# Fitting a minibinder to a helix-turn-helix protein surface

A protein surface that mixes oily and charged side chains poses a double problem: a partner must cover the nonpolar groups without stranding the polar ones away from water. Here that surface belonged to a helix-turn-helix domain protein from Clostridium perfringens, and the partner was an 88-residue minibinder. All complexes were modelled, and all binding outcomes were predicted from them rather than measured.

Target sequence: MNERLKKIRESLNLTQEEFANKLGLGRSTIAGFESGRIIQDRTIKTICKTFKINENWFKTGEGDMYISLSDSSQFNEILAEWLVDSNPLTKETLMLLASLNEEDFKVVSRILKGLVQNK

Starting binder: SEFYMGLLKAIIKAPLSAPSTQEAIRTTKSLITEHEAMKREAQEAMKTAGGEEEKALIEAVIALDSLLRLLRKTLRRFERKARAEAAQ

Modelled complex:
């Protein structure tokens, strides 16, 4: 596990200080972990959350280093349903949203938030 | 990220432009194949990349994995729709 911590940091091209700063830790703490100091479970979870690391890989070496964005799976189900929907309004709305540039998308997002809140 | 959003927009537009469910299936399968190849290339490049290049490749792999999960769910729904249409 401690060897894989160093691999994570190096794969991200971070110094020990930069890596520590992203975790809210001191550089000496990261240096201690990479030298074999025990990493507490709470710290393991923080590392994995911060850098999107597969916790099973971190603990065991099995699987991929990075998790997929699977915690957005409910969003993907909704979007997949809309993409298949025969409703012309749904199709037209998705095409319009996908065609917006970044500035216009931000404006539309603010409008949509307002409408949802007002019911 | 701009990379993720650019790919997402293209993935949405292509199947929506299909004139039929069968064309949507073909388009979605083609997108899956294309993005699987891109992911494999990024993963292979990560083995020898370092520094900033490796970071960009990690982000690309994560983005492509997420988009492939969406594409596979979408394909499954199109295939179900096509079967329902054929049963009528």
């Amino acid at each position: 596990m401690n060897e894989r911590l160093k691999k994570i940091r190096e794969s991200l091209n971070l110094t020990q200080e930069e890596f520590a700063n992203k975790l809210g830790l001191g550089r000496s703490t990261i240096a201690g972990f990479e030298s074999g100091r025990i990493i507490q479970d709470r710290t393991i979870k923080t590392i994995c959350k911060t850098f999107k690391i597969n916790e099973n890989w971190f603990k065991t070496g099995e699987g991929d280093m990075y998790i997929s964005l699977s915690d957005s799976s409910q969003f993907n189900e909704i979007l997949a349903e809309w993409l298949v929907d025969s409703n012309p309004l749904t199709k037209e709305t998705l095409m319009l949203l996908a065609s917006l540039n970044e500035e216009d998308f931000k404006v539309v997002s603010r409008i949509l938030k307002g409408l949802v809140q007002n019911k | 990220s701009e990379f993720y959003m650019g790919l997402l927009k293209a993935i949405i537009k292509a199947p929506l432009s299909a004139p039929s469910t069968q064309e949507a299936i073909r388009t979605t399968k083609s997108l899956i194949t294309e993005h699987e190849a891109m992911k494999r290339e990024a993963q292979e490049a990560m083995k020898t990349a370092g520094g900033e290049e490796e970071k960009a490749l990690i982000e690309a792999v994560i983005a492509l994995d997420s988009l492939l999960r969406l594409l596979r769910k979408t394909l499954r729904r199109f295939e179900r729709k096509a079967r329902a249409e054929a049963a009528q």

Each mutant was made from, and compared with, the best design up to that point, called the parent sequence.

## Binder helix 3 and the loop before it

The swap p.Gly51Asn replaced a flexible loop glycine. The starting binder could not be placed reliably on the target, so none of its residues had known contacts. The swap seemed not to matter for predicted binding. The placement stayed uncertain, and glycine was retained.

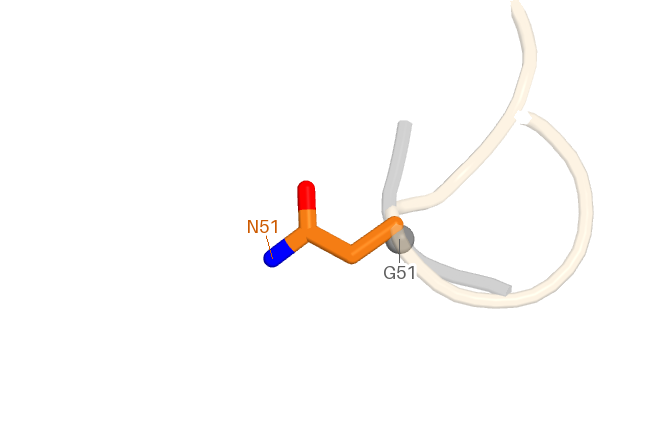
The p.Gly51Asn overlay, old residue gray and new orange, with no target residue (blue in the close-ups) near enough to draw. Each close-up shows one of several predicted models, with close polar atoms joined by dashes; the discussion ignores those that don't recur across predictions.

In helix 3, p.Glu52His/p.Phe78Leu removed a negative charge and traded an aromatic ring for a smaller aliphatic group. The computed binding verdict was steady. No dependable interface emerged, and neither swap was kept.

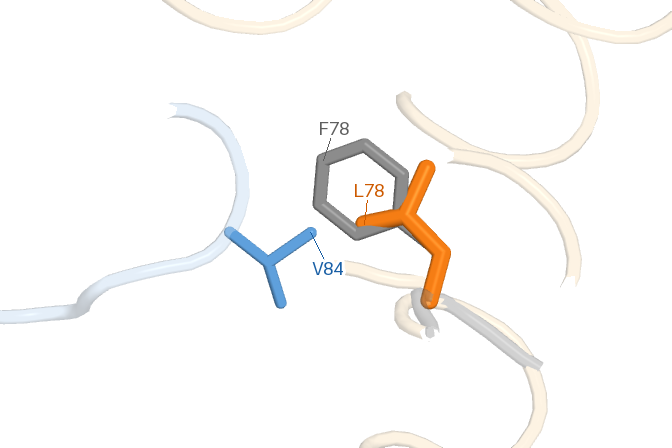
The p.Phe78Leu overlay beside target Val84.

The swap p.Asp65Ala cut a helix 3 carboxylate back to a methyl group. This mutant was predicted to stick about as well as the parent sequence and was set aside. Alanine generally suits helices better than aspartate, but it did not settle the binder's position.

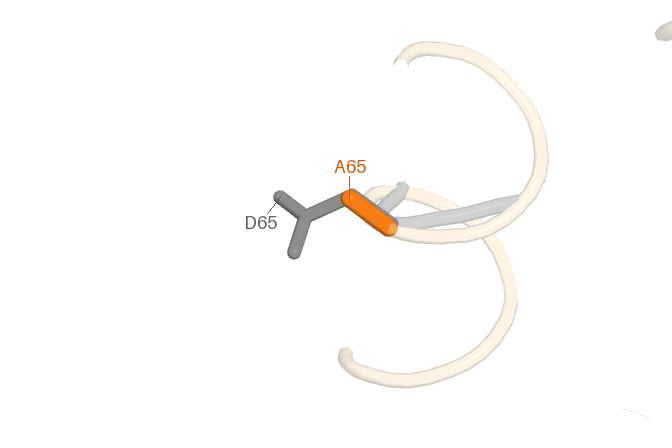
The p.Asp65Ala overlay, with no target residue within drawing range.

With p.Leu70Phe, a nonpolar side chain on helix 3 became larger and aromatic. The swap appeared to make no real difference to modelled binding. The ring had no identifiable partner, and leucine stayed.

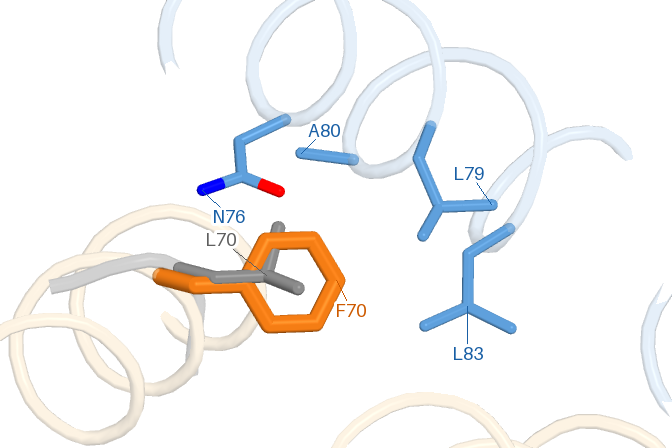
The p.Leu70Phe overlay among target Asn76, Leu79, Ala80 and Leu83.

The pair p.Ile58Arg/p.Arg77Tyr added a positive charge early in helix 3 and removed one farther along. The verdict on predicted binding worsened, and both were dropped. Losing a nonpolar contact or a charge pair could have been responsible, but the uncertain models could not say.

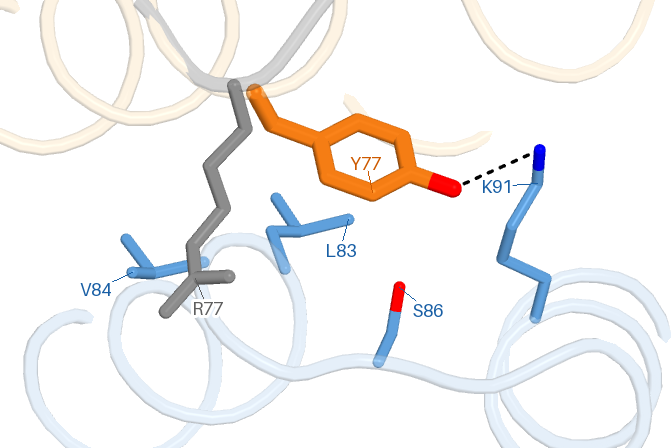
The p.Arg77Tyr overlay with target Leu83, Val84, Ser86 and Lys91.

## Binder helix 1, alone and with helix 3

The mutant p.Lys9Val/p.Leu70Tyr put a short, branched residue in helix 1 and a phenol in helix 3. It was expected to hold the target less well than the parent sequence and was discarded. Its contacts were unresolved. Since phenylalanine had been tolerated at position 70, suspicion fell on the valine or the tyrosine hydroxyl more than on ring size.

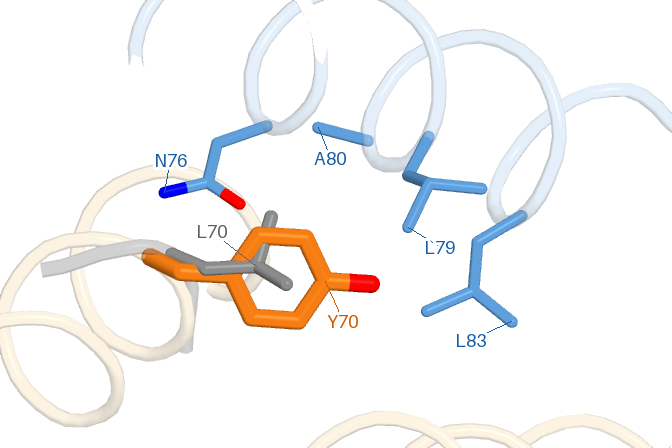
The p.Leu70Tyr overlay among target Asn76, Leu79, Ala80 and Leu83.

In p.Leu16Val/p.Glu54Ala, a helix 1 leucine was shortened and a helix 3 charge removed. Together the swaps seemed to hurt predicted binding, and neither was adopted. Valine's shorter reach and lower helix propensity offered one explanation, untested without a trustworthy complex or separate swaps.

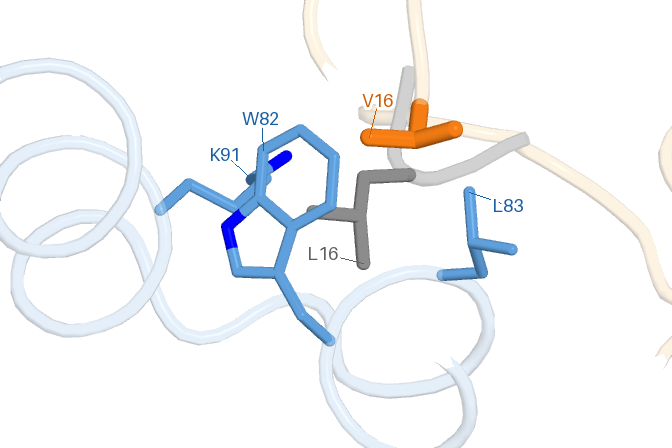
The p.Leu16Val overlay near target Trp82, Leu83 and Lys91.

The single swap p.Lys13Ser replaced a long cationic side chain on helix 1 with a small polar one. The computed verdict was weaker binding, so lysine remained. No contacts could be assigned, but serine may have cost reach, charge or helical stability.

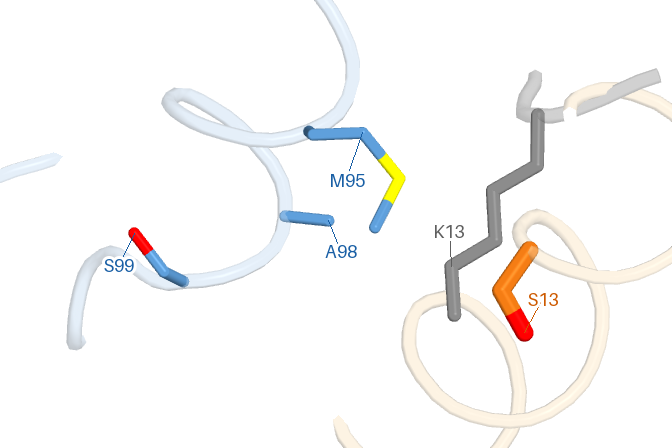
The p.Lys13Ser swap with target Met95, Ala98 and Ser99.

The pair p.Ile12Lys/p.Lys73Arg charged a nonpolar position in helix 1 and exchanged one cation for another in helix 3. The binder bearing both was predicted to stick worse than the parent sequence and was not kept. Its orientation remained doubtful. The harsher chemical change, at position 12, was the likelier cause.

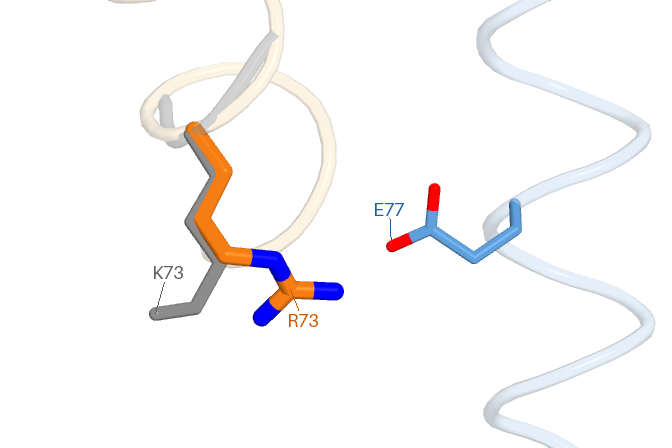
The p.Lys73Arg overlay beside target Glu77.

The mutant p.Pro15Ile/p.Glu54Ser replaced a helix 1 proline and shortened the helix 3 glutamate, neither with known partners. These swaps seemed to help predicted binding greatly, and the mutant became the parent sequence. The binder now had a well-defined position, with its Ile15 resting against target Leu83 and its Ser54 hydrogen-bonded to target Lys22. Proline lacks the backbone amide hydrogen that helices rely on, so isoleucine may have steadied helix 1 while supplying nonpolar surface. This mutant alone could not divide the credit.

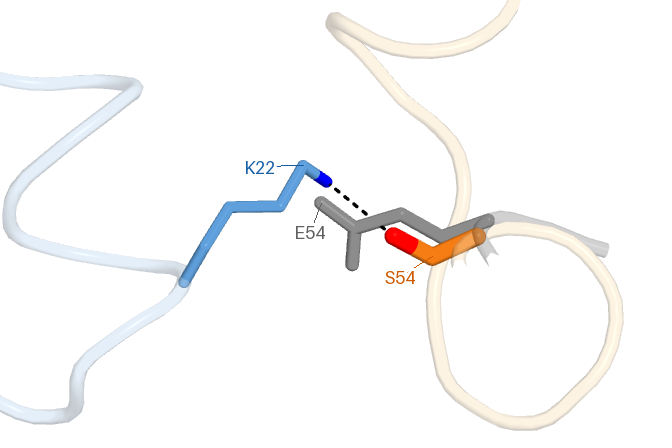
The p.Glu54Ser overlay beside target Lys22.

## The patches around target Leu12 and Val84

The pair p.Val61Met/p.Phe78Met altered two helix 3 residues: Val61 had only grazed target Ser11 and Leu12, while Phe78 had lain against target Val84. The predicted binding verdict was unchanged, and the parent sequence stood. Met61 reached target Leu12, and Met78 kept the Val84 contact. Binder Met46 shifted from target Leu12 to Leu14, and binder Thr74 met target Ala80. The packing was apparently rearranged without net benefit.

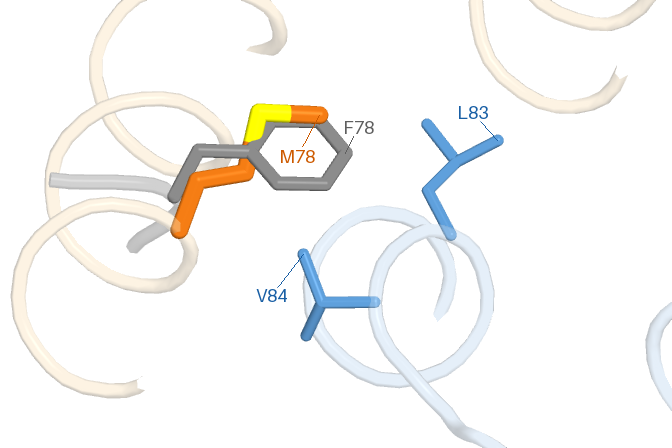
The p.Phe78Met swap with target Leu83 and Val84.

The swap p.Arg77Lys changed a helix 3 arginine that formed a salt bridge with target Glu77 and lay across Ala80, Glu81 and Val84. The mutant was modelled as sticking about as well as the parent sequence, which was retained. Lysine reproduced all these contacts, and binder Lys73 also touched target Ala80. Either long, positive side chain seemed adequate.

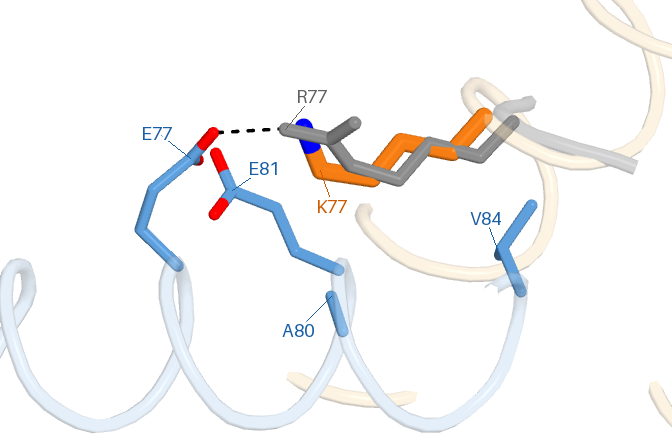
The p.Arg77Lys swap among target Glu77, Ala80, Glu81 and Val84.

In helix 2, p.Met46Leu replaced a methionine that touched target Leu12 and made a backbone hydrogen bond to target Lys22. The swap appeared to help computed binding and was carried forward. Leucine kept that bond and nestled against target Leu12, Leu14 and Lys22, while binder Val61 closed onto Leu12. The branched, less flexible side chain probably fitted this patch of leucines and lysine methylenes more snugly.

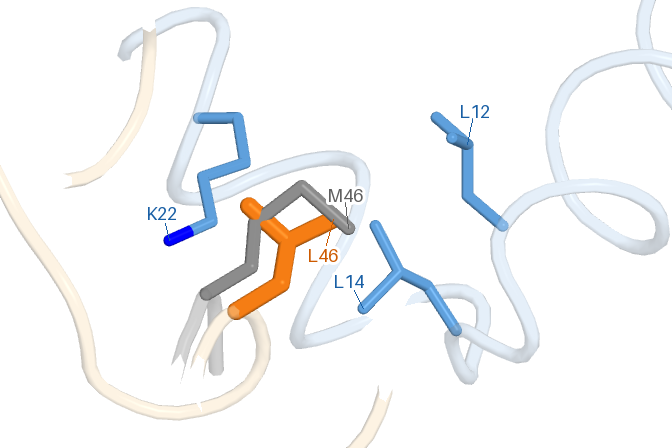
The p.Met46Leu swap against target Leu12, Leu14 and Lys22.

## Target Tyr66, Ser73 and Lys22

The mutant p.Asp65Met/p.Arg69Glu changed two charged helix 3 residues, neither in lasting contact with the target. The predicted binding verdict improved, and both swaps entered the parent sequence. Met65 packed against target Ser11 and Tyr66, while Glu69 touched and hydrogen-bonded to target Ser73. Methionine suits an aromatic neighbour, and a carboxylate readily accepts a bond from a hydroxyl, so either could have contributed. Alanine at position 65 had offered no such reach, although it was tried in a poorly placed binder.

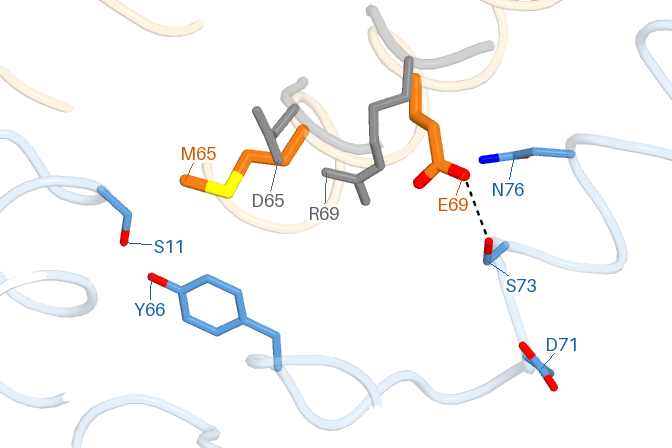
The p.Asp65Met/p.Arg69Glu swaps with target Ser11, Tyr66, Asp71, Ser73 and Asn76.

The swap p.Ser54Glu restored glutamate in helix 3, where serine by now only brushed target Lys22. This binder was expected to stick about as well as the parent sequence, so serine stayed. Glutamate lay against Lys22 and formed a salt bridge, whose value may have been offset by the cost of shedding water. This indifference suggested that p.Pro15Ile had supplied most of the earlier large gain, though the surrounding sequence had since changed.

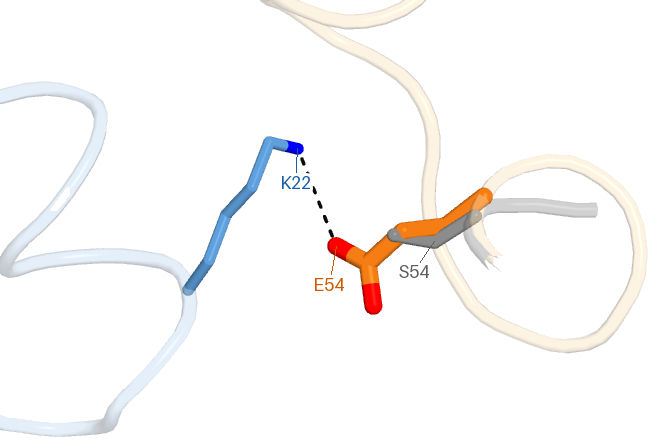
The p.Ser54Glu swap beside target Lys22.

## The target helix from Glu77 to Val84

The swap p.Arg77Lys was made again in the updated parent sequence, where arginine still paired with target Glu77 and covered Ala80, Glu81 and Val84. It seemed immaterial to predicted binding and was not kept. Lysine preserved those interactions, although binder Lys73 lost its packing against target Glu77. The two cations again looked interchangeable.

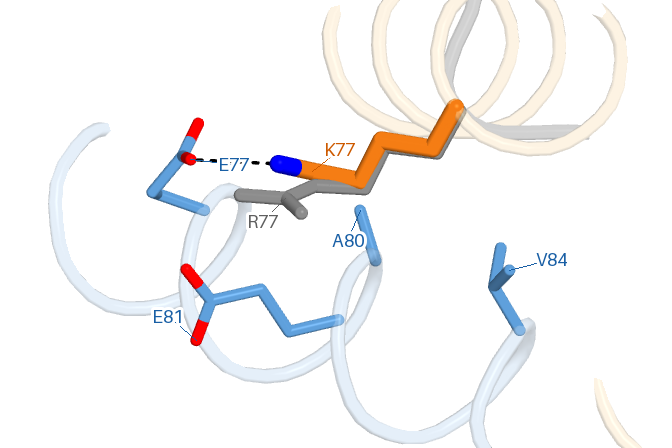
The p.Arg77Lys swap with target Glu77, Ala80, Glu81 and Val84.

The pair p.Ile15Lys/p.Phe78Val changed the helix 1 residue touching target Leu83 and the helix 3 residue touching target Val84. The computed binding verdict worsened sharply, and both were rejected. Lys15 still met Leu83 and hydrogen-bonded to its backbone, while Val78 still met Val84. Binder Lys47 even gained a hydrogen bond to the backbone of target Asn13 and a salt bridge with Glu18, and binder Glu69 hydrogen-bonded to target Asn76. The contacts alone therefore did not explain the loss. Plausibly, a charge beside Leu83 was costly, valine covered Val84 less fully than phenylalanine or methionine, or both.

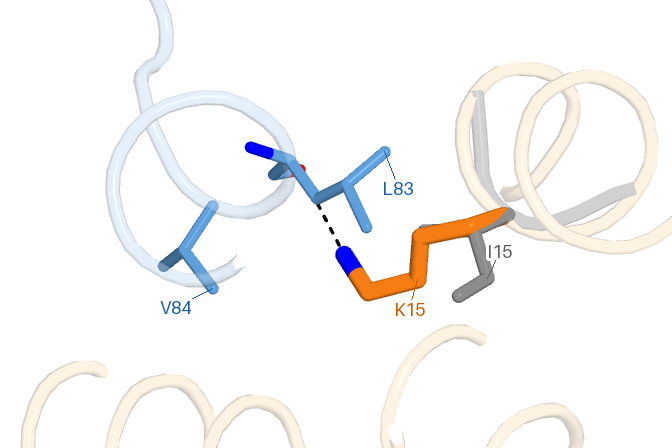
The p.Ile15Lys swap against target Leu83 and Val84.

## The interface as a whole

The best design overall carried p.Pro15Ile/p.Met46Leu/p.Glu54Ser/p.Asp65Met/p.Arg69Glu. Its interface was modelled with confidence, and it was predicted to bind far better than the starting binder.

Final binder: SEFYMGLLKAIIKAILSAPSTQEAIRTTKSLITEHEAMKREAQEALKTAGGEESKALIEAVIALMSLLELLRKTLRRFERKARAEAAQ

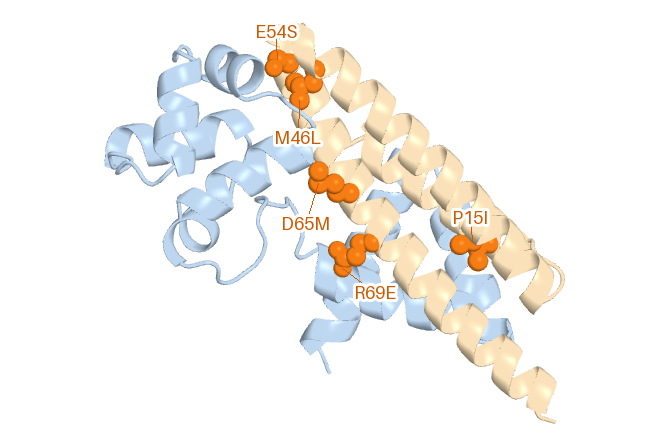
The final complex, target pale blue and binder pale orange, with side chains that differ from the start as orange spheres.

The predictions favored nonpolar cover for two target regions. Binder Ile12, Ile15 and Leu16 gathered around target Leu83, with binder Leu70 on nearby Leu79 and Ala80, and binder Phe78 on Val84. In the other region, leucine at binder position 46 fitted target Leu12 and Leu14, while binder Ile58, Ile62 and Met65 extended the cover to target Phe51 and Tyr66.

Among polar contacts, the favored design had binder Glu69, introduced together with Met65, facing target Ser73, and long cations at positions 73 and 77 facing target Glu77. Either arginine or lysine served at 77. Lysine was preferred to serine at binder position 13, where it lay along target Met95, Ala98 and Ser99, whereas position 54 accepted serine or glutamate.

The predictions argued against proline at binder position 15. More tentatively, because the swaps came in pairs, they disfavored charges at positions 12, 15 and 58, valine at 9, 16 and 78, and tyrosine at 70 and 77. Overall, they favored well-fitted nonpolar side chains on regular helices over simply adding salt bridges.